# Side-chain replacements in a minibinder against FlgC

The target is the flagellar basal-body rod protein FlgC from Methylobacteriaceae.

Target sequence: MAKAEGITGSAVAAAGLRVQQGRLRVMTENLANANSTASTPGGDPYRRRIAVFDPVGADAEPVGRVVHDTSPFRSISSPGHPAADEQGNLKLPNVNPAKEMAGLRAAMGAYEANLRVIATLDDLNSRTIDLLKV

Starting binder sequence: DVIEKMLKTLDKFEKQVDKIEKLFSGNKDKPDDPEFLDKVMSSPPAKKEVALFLKLYKQPEELDRELFRERRRNGR

Predicted starting complex, target first:
Amino acid sequence: MAKAEGITGSAVAAAGLRVQQGRLRVMTENLANANSTASTPGGDPYRRRIAVFDPVGADAEPVGRVVHDTSPFRSISSPGHPAADEQGNLKLPNVNPAKEMAGLRAAMGAYEANLRVIATLDDLNSRTIDLLKV
Amino acid sequence: DVIEKMLKTLDKFEKQVDKIEKLFSGNKDKPDDPEFLDKVMSSPPAKKEVALFLKLYKQPEELDRELFRERRRNGR
């Protein structure tokens, strides 16, 4: 019973870490590519990615996947740019760096919460081991 | 300890996000303007901070892989 409860709590926190790590990775990639333009004139730039996690069941681990954000690309006038179209319009990624950073802060907070659960469980385990060594 | 390293890495993440956010504080009138956001993100200071941020996030990924290694037995 204690082993199952301890393992279940640690397993839940570990799954939470994977969810938040996946979100951090995707949002970091979005931020790093916020100005990644096309390689061809008038081509499409980097498209924002979204990490999606679907639980499989009540206690099942989350299933993670990455989808593309279908919102419109941003556009600016930059006629001299190699990726600009014939009208001089340049497509920019549909990434808002400020919104990505807000999401990163939320994911970092959730990640820290899961880490502290694991750290608390590790501390309890260590105290139990110390009592047995006496 | 792996958990302690992950917590220290998370603190570094927060500090890097703070540095990047400061780069946007110079335009209070139109913070969501696409031309402003592109200009800031293309600047050398922003590229430097983003590169450091990318380096930091890989370390948590590596530690997460070590922590959960035995749960991933099936490769394709």

All structures and binding outcomes described here are computed predictions, and none has been measured.

## L to D at position 54, F to R at position 68

This mutant is predicted to be deleterious relative to the starting binder, which serves as the template. In the template, binder L54 rests on target T28 and A32, and binder F68 on target A14, L17 and R18. The mutant cannot be placed reliably, perhaps because both nonpolar side chains become charged. The template is unchanged.

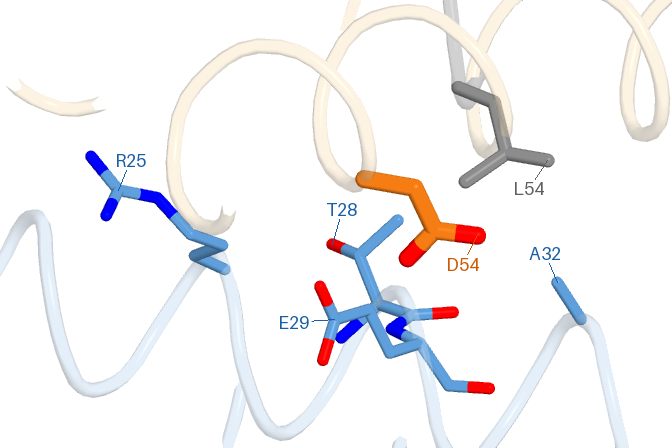
L (gray) to D (orange) at position 54, overlaid on the template pose, with target R25, T28, E29 and A32 in blue. These views use one predicted model apiece and draw its polar contacts as dashes; a bond that most other predictions lack is treated as absent in the text.

## L to V at position 37, L to P at position 54

The modelled interface deteriorates, and neither replacement is kept. Binder L37 originally meets target P97, while binder L54 covers target T28 and A32. No dependable pose emerges for the mutant. Proline may distort the binder's third helix, although the shorter valine could also contribute.

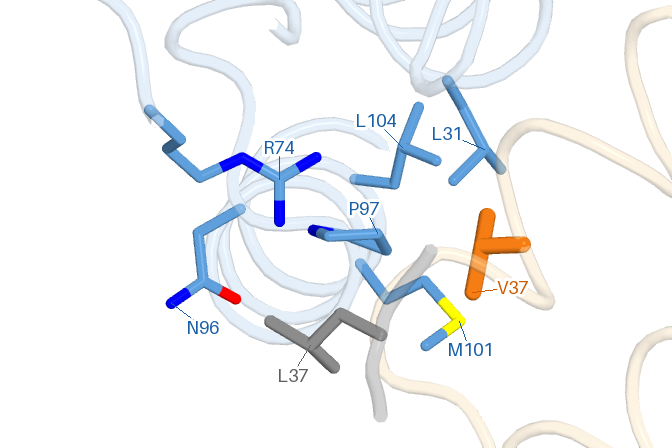
L to V at position 37, overlaid on the template pose near target N96, P97 and M101.

## F to N at position 24, Y to I at position 57

The pair is computed to be unfavorable, so the template stands. There, binder F24 lies against target P97 and M101, and binder Y57 against target R25. The mutant's placement is uncertain, but asparagine is plausibly a poor partner for the nonpolar proline and methionine.

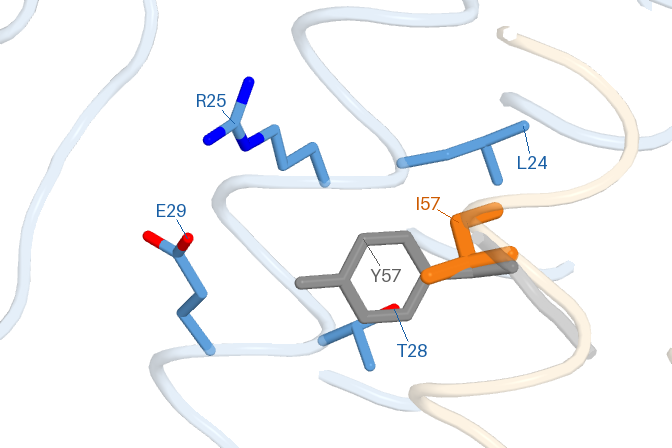
Y to I at position 57, with target L24, R25, T28 and E29.

## L to Q at position 54, R to K at position 72

These replacements are predicted to be deleterious and are dropped. The mutant has no well-defined binding mode. Binder R72 makes no persistent target contact and lysine preserves its charge, so the likelier cause is polar glutamine replacing the leucine that covers target T28 and A32.

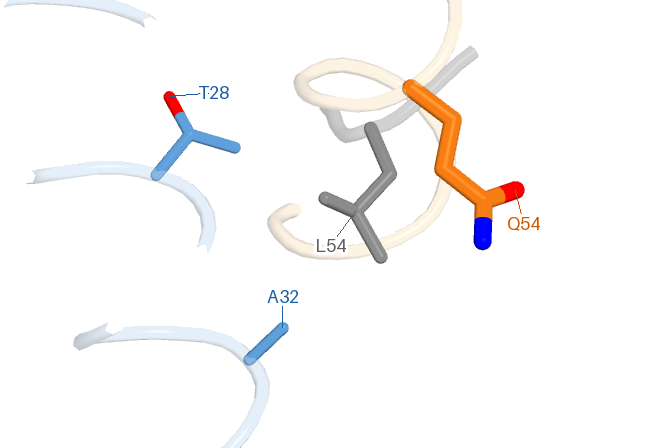
L to Q at position 54, overlaid on the template pose beside target T28 and A32.

## F to S at position 24, V to K at position 50

An unfavorable result is computed, and the template is retained. Serine removes the ring that contacts target P97 and M101, while lysine puts a long, charged chain where valine meets target A32. Either could disturb nonpolar packing, but the mutant's position is too uncertain to assign new contacts.

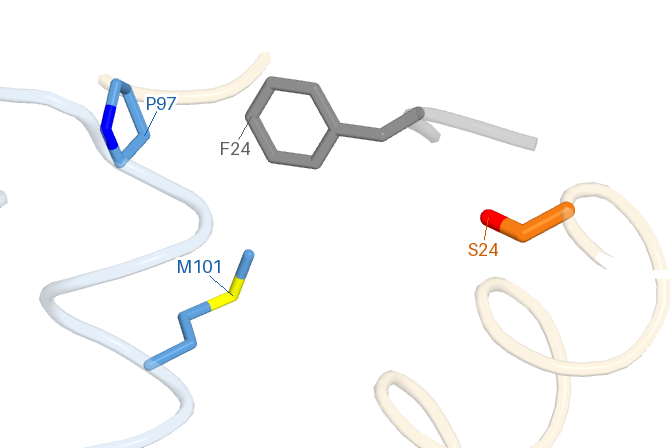
F to S at position 24, overlaid on the template pose beside target P97 and M101.

## P to E at position 34, E to K at position 61

With this pair the modelled interface deteriorates, and both are discarded. In the template, binder P34 touches target R74, and binder E61 forms a salt bridge with target R25. Lysine may repel that arginine, although the mutant lacks a reliable pose and losing the proline may also matter.

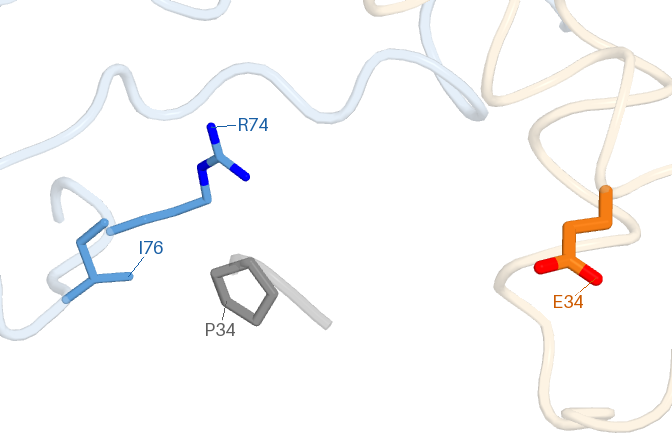
P to E at position 34, overlaid on the template pose beside target R74 and I76.

## F to M at position 13, V to L at position 17

This mutant is predicted to be strongly beneficial and becomes the template. Binder M13 keeps the contact that phenylalanine makes with target M108. Binder L17 retains valine's contacts with target M101 and R105 and extends to L104 and M108. Elsewhere, binder E61 comes to rest on target Q21.

Leucine's longer reach probably fills this largely nonpolar helical face better, and flexible methionine may accommodate it, but neither replacement is tested alone.

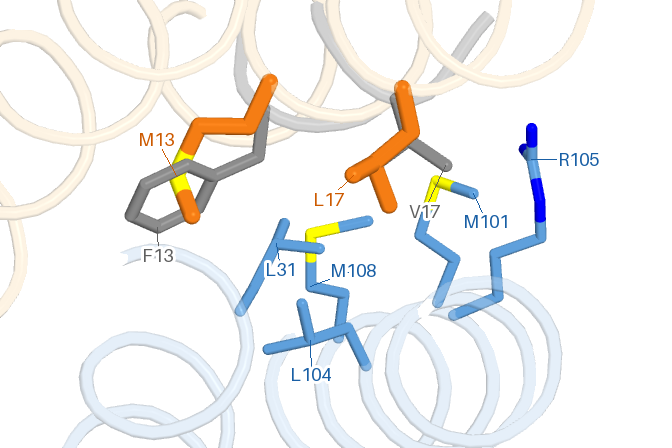
V to L at position 17 and F to M at position 13, with target M101, L104, R105 and M108.

## F to W at position 53, L to I at position 54

The modelled interface deteriorates sharply, leaving the template as it is. Binder F53 sits against target T28, L104 and M108, and binder L54 against target T28 and A32. The mutant yields no trustworthy placement. Both replacements are hydrophobic, which suggests a problem of shape, possibly crowding by tryptophan.

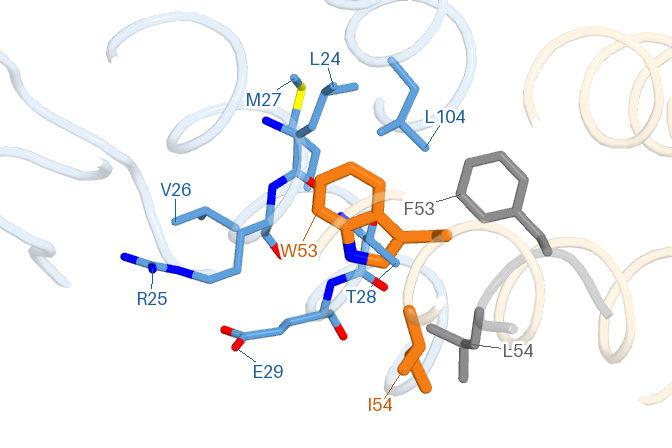
F to W at position 53 and L to I at position 54, overlaid on the template pose near target L24, T28 and L104.

## D to F at position 38, L to V at position 54

This combination is computed to be favorable and is carried forward. Binder D38 contacts only target L92, whereas phenylalanine spreads across target N35, T37, H81, L90 and L92. Binder V54 keeps target T28 but no longer reaches A32. The ring's broad coverage of this loop and strand surface is the likelier source of the gain, though it is not isolated.

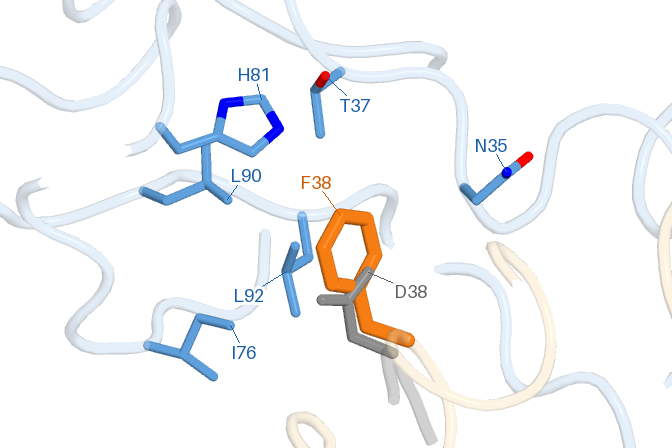
D to F at position 38, with target N35, T37, H81, L90 and L92.

## I to R at position 3, E to D at position 35

The predicted effect is neutral, and the template stays. Binder I3 contacts target I118 and A119; arginine instead lies along target L115 and A119 and forms a salt bridge with D122. Shortening binder E35 leaves only a glancing contact with target I76, so gains and losses may cancel.

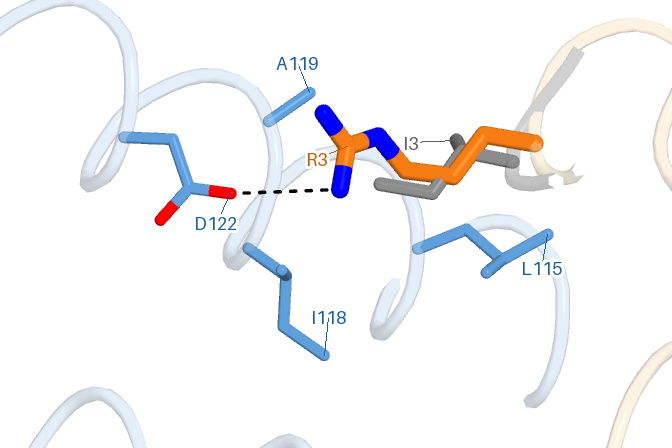
I to R at position 3, with target L115, I118, A119 and D122.

## M to I at position 6, D to S at position 64

The modelled interface improves, making this mutant the template. Binder I6 meets target Y111 and L115, as methionine does. Binder position 64 exchanges a salt bridge with target R18 for a hydrogen bond to target Q21.

Elsewhere, binder M13 gains target L24, binder Y57 gains target T28, and the backbone of binder P60 hydrogen-bonds to target Y111, while binder F68 loses target R18. The benefit may come from this wider resettling and cannot be assigned to either replacement.

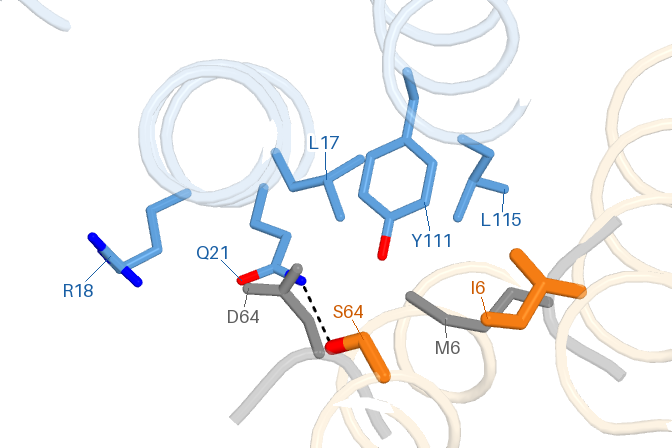
M to I at position 6 and D to S at position 64, with target R18, Q21, Y111 and L115.

## I to M at position 6, S to N at position 42

This mutant is predicted to be neutral and is not adopted. Either side chain at binder position 6 contacts target Y111 and L115. Binder S42 only grazes target N35, whereas asparagine lies against it and forms a hydrogen bond, which may do little more than replace bonds to water.

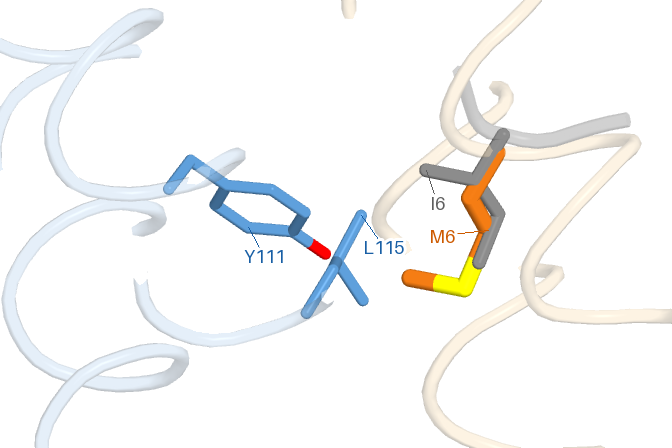
I to M at position 6, with target Y111 and L115.

## Y to K at position 57

The modelled interface neither improves nor deteriorates, so tyrosine stays. Lysine preserves the contacts with target L24, R25 and T28, presumably through its hydrocarbon stem, but brings a like charge close to that arginine. Binder V54 regains target T28, while binder M13 loses target L24. An aromatic ring appears dispensable here.

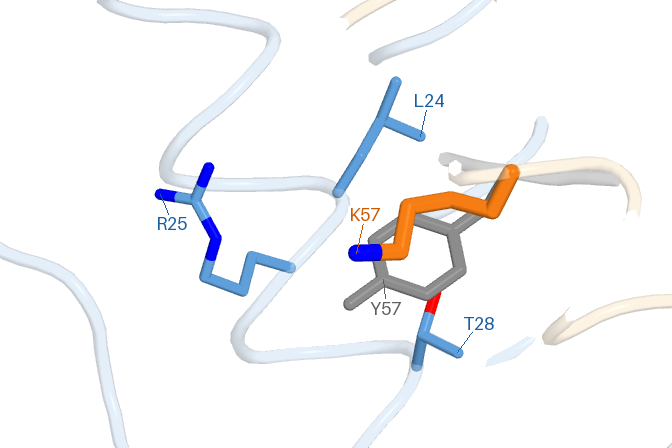
Y to K at position 57, with target L24, R25 and T28.

## P to F at position 60

This replacement is predicted to be beneficial and enters the template. Proline touches target Y111 and hydrogen-bonds to it through the backbone. Phenylalanine gives up that bond but covers target Q21 and L24 as well as Y111. New hydrogen bonds link binder Y57 and E61 to target Q21, and binder S64 to target Y111.

Binder L10, M13 and E14 lose contact with target Y111, L24 and M108, respectively. The ring probably outweighs these losses by filling space between the target helices, and removing proline may also steady the binder's third helix.

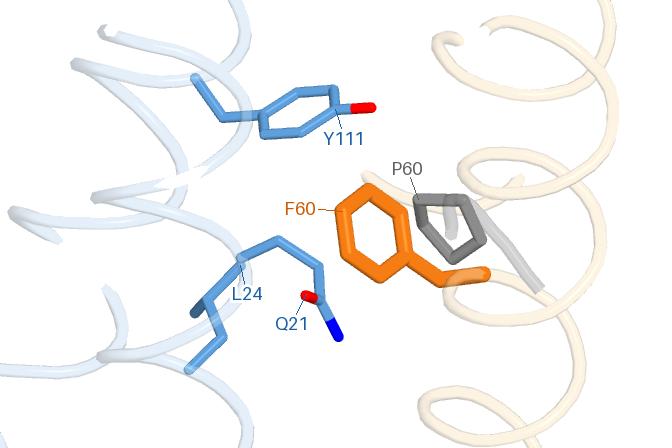
P to F at position 60, with target Q21, L24 and Y111.

## S to N at position 42, S to D at position 64

The computed outcome is neutral, and both serines remain. Binder N42 again hydrogen-bonds to target N35. Binder D64 keeps serine's hydrogen bond to target Y111, lies against target Q21 and Y111, and adds a salt bridge with R18. Binder L7 also gains target R116. Possibly offsetting this, binder E61 loses its hydrogen bond to target Q21, and binder R76 its salt bridge with target D122.

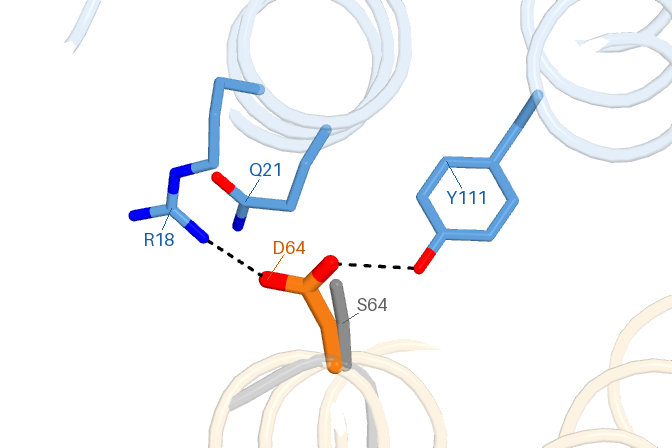
S to D at position 64, with target R18, Q21 and Y111.

## I to M at position 3, M to H at position 13

Together these replacements are predicted to be neutral and are left out. Binder M3 adds target I118 to isoleucine's contacts with L115 and A119, and binder H13 touches target M108 just as methionine does. Binder L7 and E14 gain target R116 and M108, respectively. The contacts do not explain why no benefit follows.

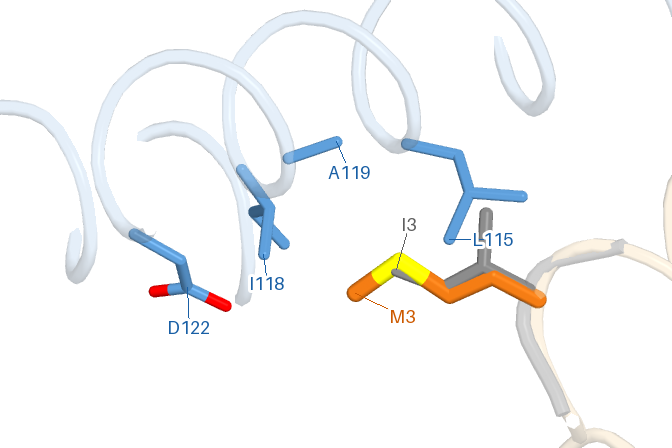
I to M at position 3, with target L115, I118, A119 and D122.

## I to M at position 20

No appreciable change is computed, and the template keeps isoleucine. Methionine holds target M101 and also reaches L31. Binder L7 and L17 gain target R116 and M108, respectively, and binder D32 hydrogen-bonds to target N96. However, binder V50 loses target L31 and binder E61 loses its hydrogen bond to target Q21, suggesting that contacts are mainly redistributed.

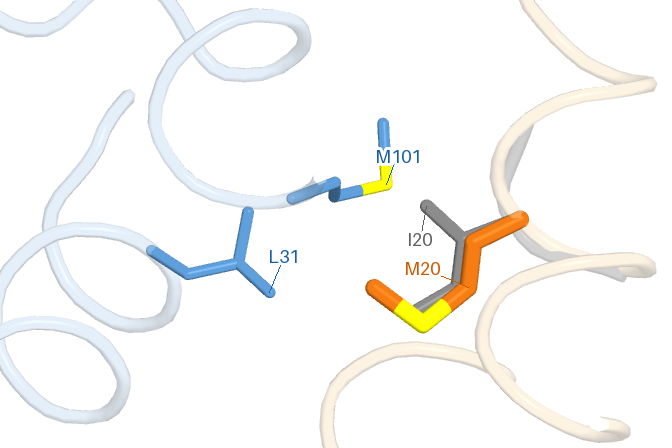
I to M at position 20, with target L31 and M101.

## The combined replacements

The best design is the template that acquires P to F at position 60. It also carries I6, M13, L17, F38, V54 and S64. Its interface is confidently modelled and is computed to be far more favorable than that of the starting binder.

Final binder sequence: DVIEKILKTLDKMEKQLDKIEKLFSGNKDKPDDPEFLFKVMSSPPAKKEVALFVKLYKQFEELSRELFRERRRNGR

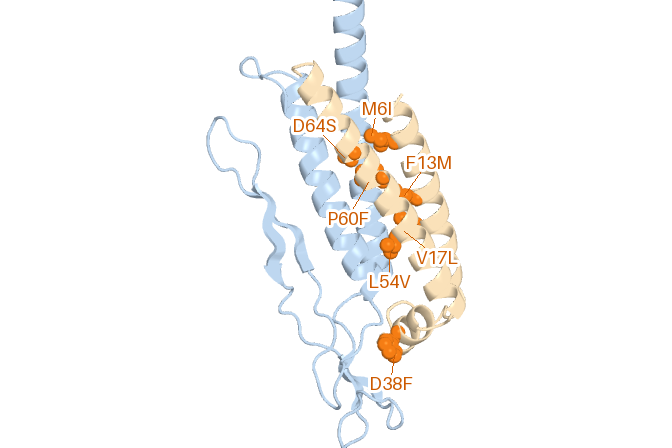
The final complex, with the target in pale blue, the binder in pale orange and side chains that differ from the start as orange spheres.

The predictions favor a hydrophobic stripe on the binder's first helix (I3, I6, L7, L10, M13, L17, I20 and F24) running along the target from P97 to A119. Leucine at binder position 17 with methionine at 13 is especially favored, while positions 3, 6, 13 and 20 tolerate some variation. Beside the stripe, acidic binder E14, D18 and E21 pair with target R105.

Phenylalanine is favored at binder position 60, against target Q21, L24 and Y111, and probably at position 38, against target N35, T37, L90 and L92. Binder M41, V50, F53 and F68 supply further nonpolar packing. Binder Y57, E61 and S64 provide hydrogen bonds around target Q21 and Y111, and binder R71 and R76 pair with target D122.

The evidence on what to avoid comes from paired replacements and is therefore tentative. The predictions disfavor polar residues at binder positions 24 and 54, proline at 54, positive charge at 50, 61 and 68, and tryptophan at 53 combined with isoleucine at 54. Added polar contacts at positions 3 and 42 bring no net predicted gain in the pairs tried. Overall, they favor well-fitted nonpolar side chains that widen coverage of FlgC without crowding it.